Refining a minibinder against riboflavin synthase

An arginine on a strand of riboflavin synthase from Gammaproteobacteria meets our 84-residue minibinder in two ways: its backbone pairs with a binder strand, and its side chain forms a salt bridge. Beside that target strand lies a helix offering leucine and phenylalanine side chains. All structures and effects described here are predictions from a model, and none has been checked by experiment.

Target sequence: MKKIGIVDTAYSRVDMATVILNQFESQQRADCQPIELVRTTVPGHKELAVGALKLMEEQQCDVCIVLGWVGTKDSDHTSAHEAALAIAMAKVKVSRHILECFVFESHHDESELVEISKNRAKAHLNSALLLASDKEGYAVPSSIGDREGEPNAPVLECSQ

Starting binder: SEREILRAFISSDRIDLEILARKTGNVFRINIPRRGRKLDIFINQYAPSGRLLARVKEFVDLSIYKEPAGDRALRIIEEVLRRI

The binder's main interface strand runs from L53 through V60, along target residues I35 to T41. A loop at either end and R83, on the binder's helix, add further contacts. Each variant makes replacements in the parent sequence, meaning the best binder so far.

1. When it comes to E58D and F59M, predicted binding stays about where it was. On the interface strand, the shorter D58 keeps the salt bridge to target R39 but no longer reaches target L21. M59 rests against target V38 and Q59 as the phenylalanine did, suggesting that a flexible nonpolar chain can stand in for the ring. The parent sequence is kept.

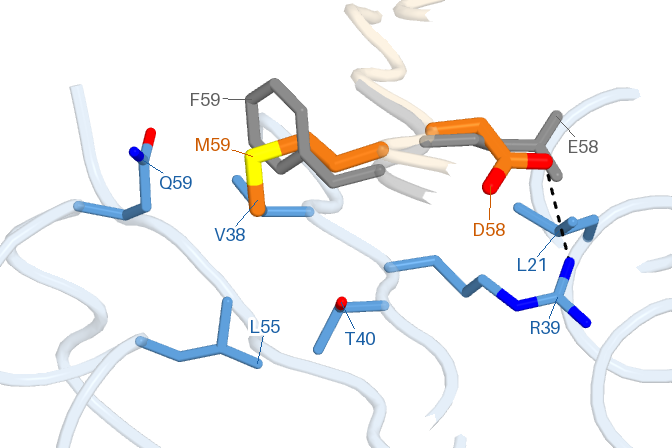
F59M and E58D near target L21, V38, R39, T40 and Q59, with old side chains gray, new ones orange and target residues blue. Here and below, any dashes link polar atoms that lie close in one sampled model; the text counts only contacts that most of the models share.

2. Combining F59Y, R83Q and I84L greatly weakens predicted binding. Y59 loses target Q59 and the hydrogen bonds to target T40 and T41. Neutral Q83 hydrogen-bonds to target N22 but gives up target L21 and the salt bridge to target E25, while the terminal L84 still only grazes E25. Either the strand or the helix losses could be responsible, and nothing is carried forward.

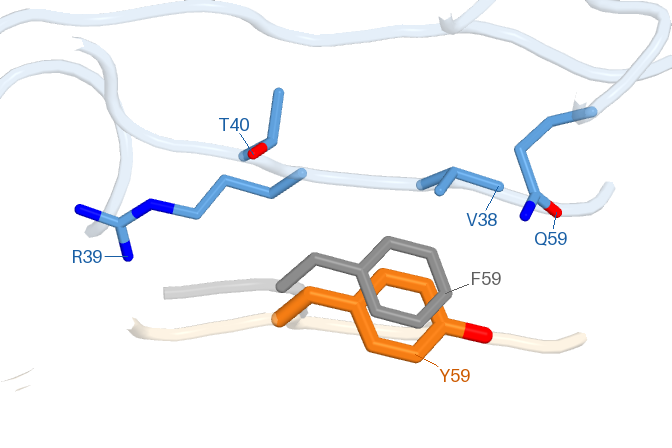
F59Y with target V38, R39, T40 and Q59.

3. What the R51Y and I64L variant does to predicted binding is reduce it sharply. Both positions lie in loops. R51 hydrogen-bonds to the backbone of target A30, whereas tyrosine merely brushes target C32 to P34. I64 nestles among target A10, T41, V42 and P43, but leucine, branched farther from the backbone, retains only P43. A poorer fit there may contribute, and the parent sequence stays.

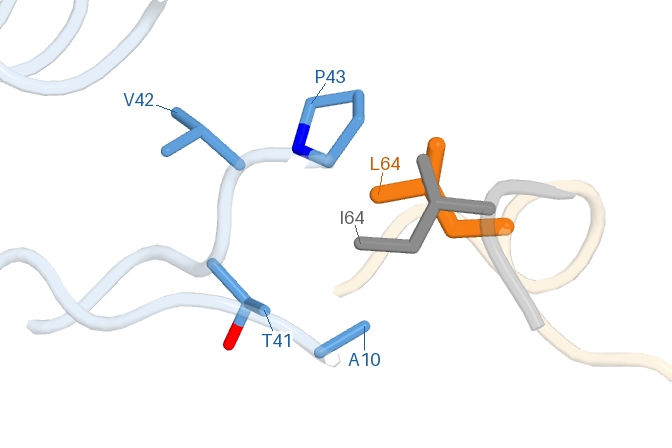
I64L with target A10, T41, V42 and P43.

4. With L53I and Y65F in place, the binder roughly matches the parent sequence in predicted binding. I53 lies against target A30 just as leucine does. In the loop, F65 keeps target A10 and adds T41, so the tyrosine hydroxyl appears dispensable. With no clear gain, neither replacement is adopted.

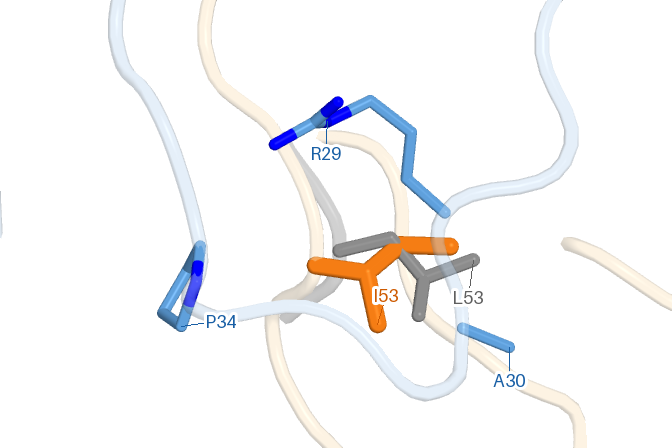
L53I with target R29, A30 and P34.

5. Once L52F, I64M and Y65H are introduced, the modelled interaction weakens. The larger F52 adds target P34 to its contact with target M1. In the far loop, however, neither M64 nor the more polar H65 holds a steady contact, and binder F59 loses its hydrogen bond to target T40. Release of that end probably outweighs the gain, and the variant is dropped.

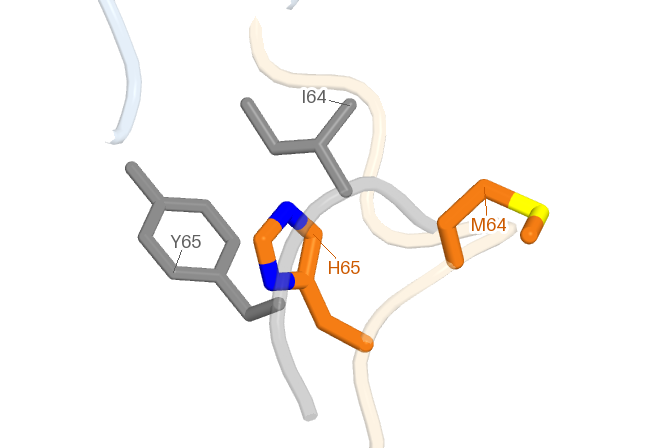
I64M and Y65H, with the old binder laid onto the new pose and no target residue close enough to draw.

6. The binder bearing R51M and R55I is expected to stick far worse than the parent sequence. Two charged side chains become nonpolar, removing groups that bond to the backbone of target A30 and form a salt bridge with target E36. The model cannot place this variant reliably, so the cause is uncertain. Both arginines remain in the parent sequence.

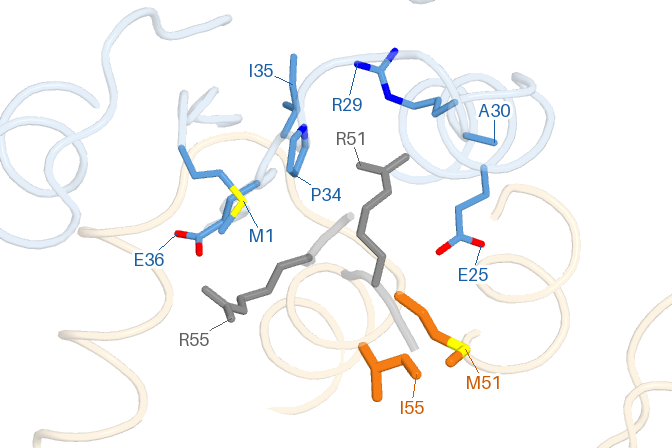
R55I and R51M laid onto the earlier pose, with target M1, A30, I35 and E36.

7. As for V56F and E58I, predicted binding gets much worse. The bulky F56 keeps target F24 but trades L21 for L37. I58 still touches target L21 and R39, yet cannot form the salt bridge. Binder F59, Y65 and R83 also lose contacts, suggesting that these strand replacements disturb the wider fit. Both are discarded.

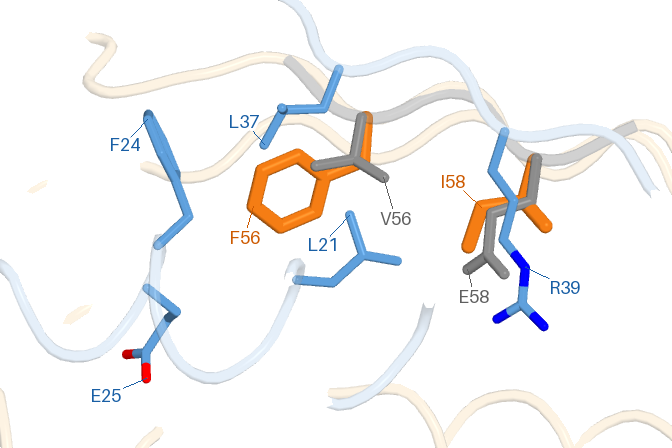
V56F and E58I with target L21, F24, E25, L37 and R39.

8. The combination of R51I, L52M and I64E has essentially no effect on predicted binding. I51 loses the bond to target A30, and M52 only skims target M1 and P34. E64, though, stays against target T41, V42 and P43 and hydrogen-bonds to T41, which binder V60 and D61 now engage too. Position 64 thus seems to accept a polar residue that keeps the loop seated. The parent sequence is unchanged.

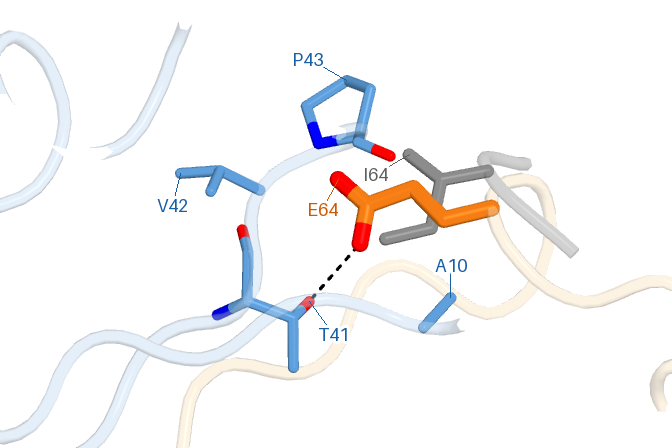
I64E with target A10, T41, V42 and P43.

9. What R55Y, K57F and R83A do to expected binding is reduce it severely. Aromatic rings replace the two strand residues that form salt bridges with target E36, and alanine removes the helix's bridge to target E25. No dependable pose emerges. Stripping so much positive charge from opposite these acids is a plausible cause, and the variant is set aside.

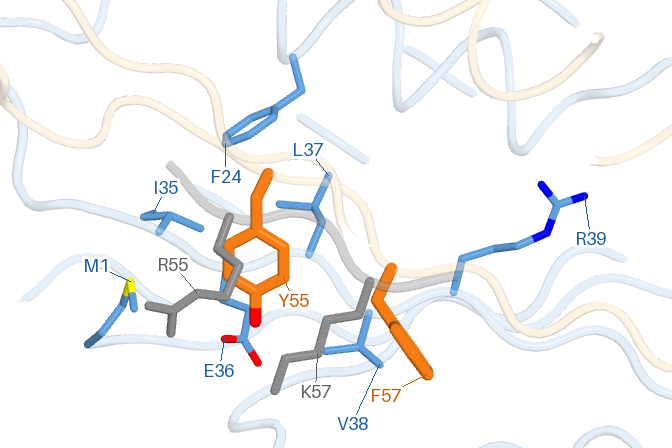
R55Y and K57F laid onto the earlier pose, with target I35, E36, L37, V38 and R39.

10. With R55K and V56I in place, the binder is predicted to outperform the parent sequence. K55 preserves the backbone pairing with target I35 and L37 and lies against target M1 and E36, although the salt bridge is gone. I56, one carbon larger than valine, keeps target L21 and F24 and reaches E25. Binder Q45 also gains a hydrogen bond to that glutamate's backbone. Closer packing may explain the pair's gain, and this variant becomes the parent sequence.

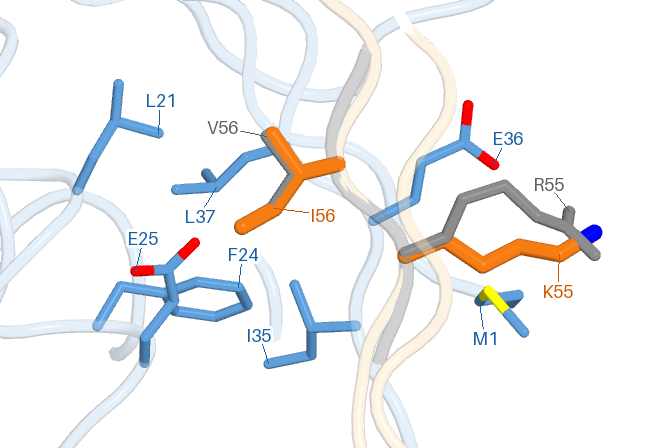
R55K and V56I with target M1, L21, F24, E25, I35, E36 and L37.

11. Once N31R, K66P and I84F are introduced, the computed interaction weakens greatly. Position 31, on another binder strand, has no steady target contact before or after. P66 loses a glancing loop contact with target Y11, while F84 gains target E25. Elsewhere, binder L53 and A54 lose target A30 and Q28 respectively, and binder R83 nears the like-charged target R39. These modest shifts do not readily explain the drop. The variant is not kept.

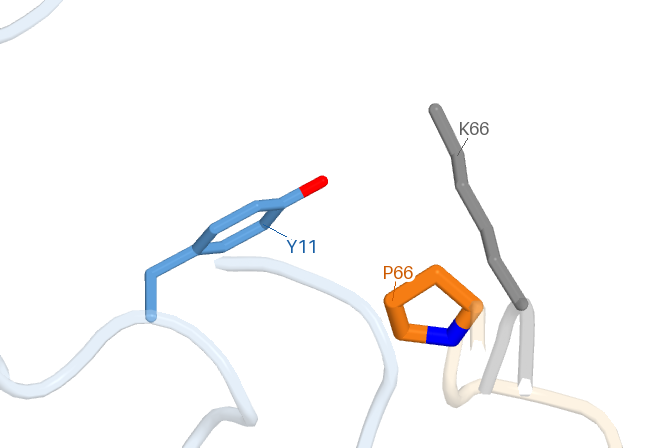
K66P with target Y11.

12. The binder bearing F59W and Y65L is predicted to stick much less well than the parent sequence. Tryptophan puts a larger ring where F59 meets target V38 and Q59, and leucine removes the ring that rests on target A10. Crowding at the strand's end is possible, but without a trustworthy pose this remains a guess. Neither replacement is retained.

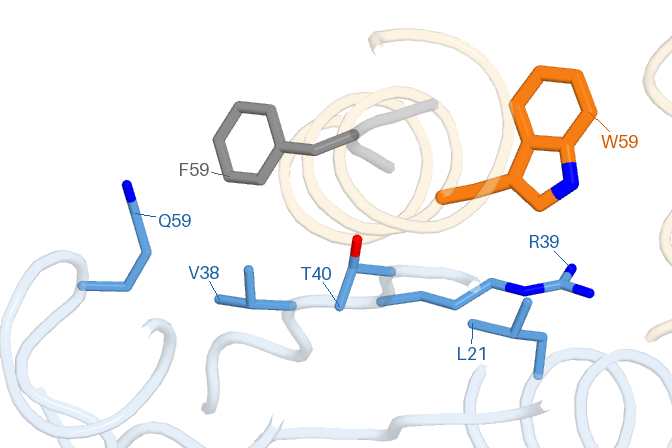
F59W laid onto the earlier pose, with target V38, R39, T40 and Q59.

13. When it comes to S12P, N26G and V60F, predicted binding gets far worse. None of the original residues steadily touches the target, and the variant finds no reliable placement. Proline in a loop, glycine in a strand and added bulk on the interface strand could each alter the binder's own fold. The parent sequence stands.

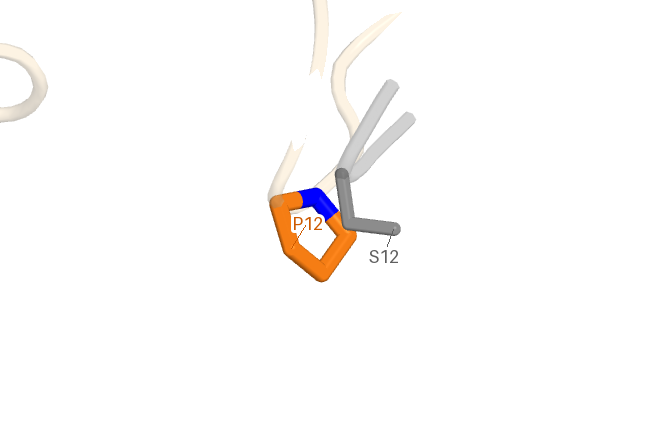
S12P laid onto the earlier pose, with no target residue close enough to draw.

14. Pairing L52M with L53E has little effect on predicted binding. M52 loosens the contact with target P34. At the start of the strand, E53 gives up target A30 but stays against target R29, hydrogen-bonds to its backbone and pairs with target I35. Binder Q45 loses its bond to target E25. Gains and losses seem to cancel, so the parent sequence continues.

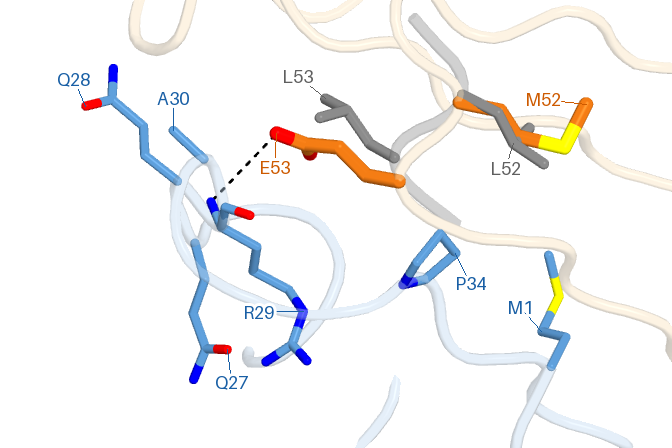
L53E and L52M with target M1, R29, A30 and P34.

15. What the S49D, K66P and I84F variant does to predicted binding is improve it. Neither D49 nor P66, both in loops, steadily touches the target. F84 lays its ring against target E25, and binder L53 gains backbone pairing with target I35. Variant 11 shares K66P and I84F, so the contrast lies in having S49D rather than N31R. Charge or folding may matter, but direct contacts do not explain it. All three replacements enter the parent sequence.

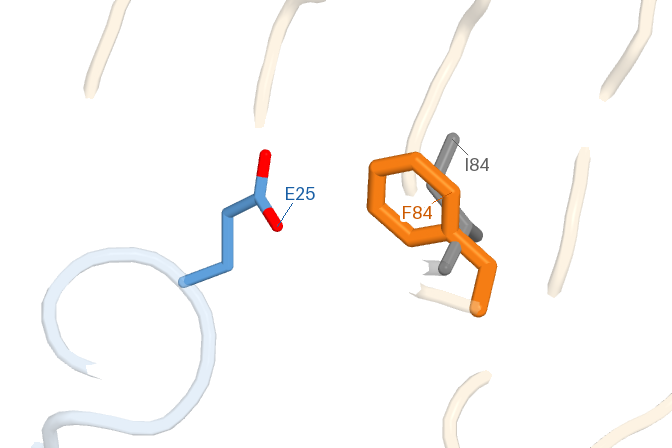
I84F with target E25.

16. With R51M, K55M and R83Y in place, the binder falls far below the parent sequence in predicted binding. Positive charges disappear from beside target A30, E36 and E25. R83 also normally stretches along the target helix, over T18, L21 and N22, which a rigid ring may not reproduce. The model offers no convincing complex to separate these effects, and the variant is rejected.

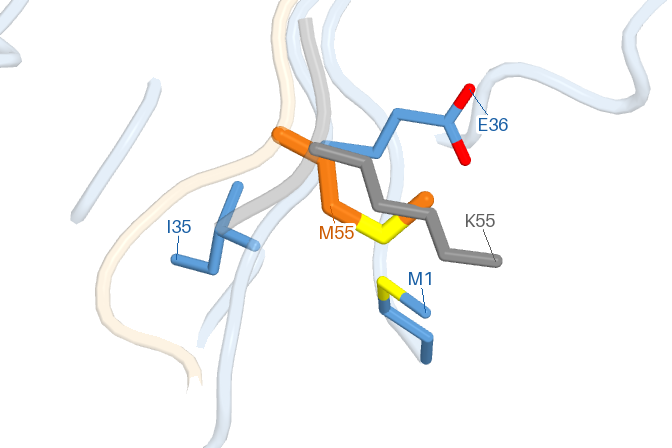
K55M with target M1, I35 and E36.

17. Once N26E, A54L and F84L are introduced, the predicted interaction weakens. E26 loses faint contacts with target Q27 and Q28, and L84 only grazes target E25. On the strand, L54 adds target I35 and L37 to its contact with F24, but binder I56 loses F24 and binder Q45 loses its bond to target E25. The extra bulk may displace its neighbours. The parent sequence is retained.

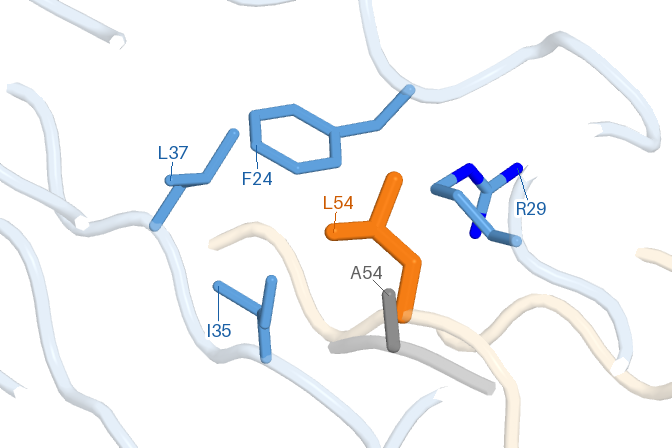
A54L with target F24, R29, I35 and L37.

The best binder overall is variant 15, which carries S49D, R55K, V56I, K66P and I84F. It is predicted to bind better than the starting design, with a confidently modelled interface.

Final binder: SEREILRAFISSDRIDLEILARKTGNVFRINIPRRGRKLDIFINQYAPDGRLLAKIKEFVDLSIYPEPAGDRALRIIEEVLRRF

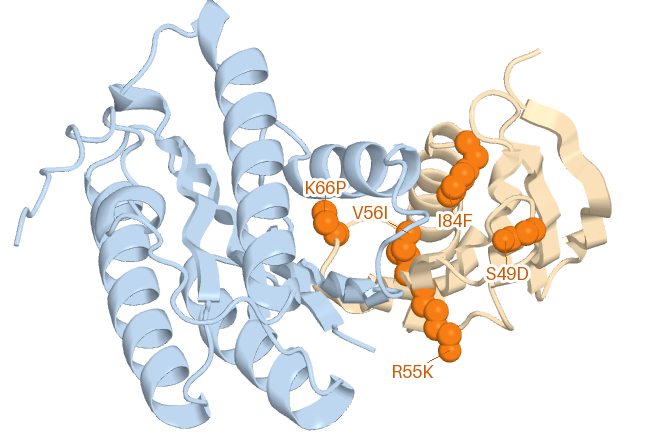
The final complex, with the target pale blue, the binder pale orange and side chains that differ from the start as orange spheres.

The predictions favor a binder strand, positions 53 to 59, that pairs its backbone with target I35 to T40. Along it they favor a small residue at 54 and isoleucine at 56 facing target F24, basic residues at 55 and 57 beside target E36, an acid at 58 for target R39, and phenylalanine or methionine at 59 against target V38. Beyond the strand, they favor isoleucine or glutamate at 64 against target T41 to P43, tyrosine or phenylalanine at 65 by target A10, and R83 with F84 beside target E25.

Because replacements come in groups, the warnings apply to combinations. The predictions disfavor variants that add bulk at binder positions 54, 56, 59 or 60, loosen the loop at 64 and 65, or remove several positive charges from the interface. Replacements that never touch the target also call for care, since they can accompany large changes in predicted binding.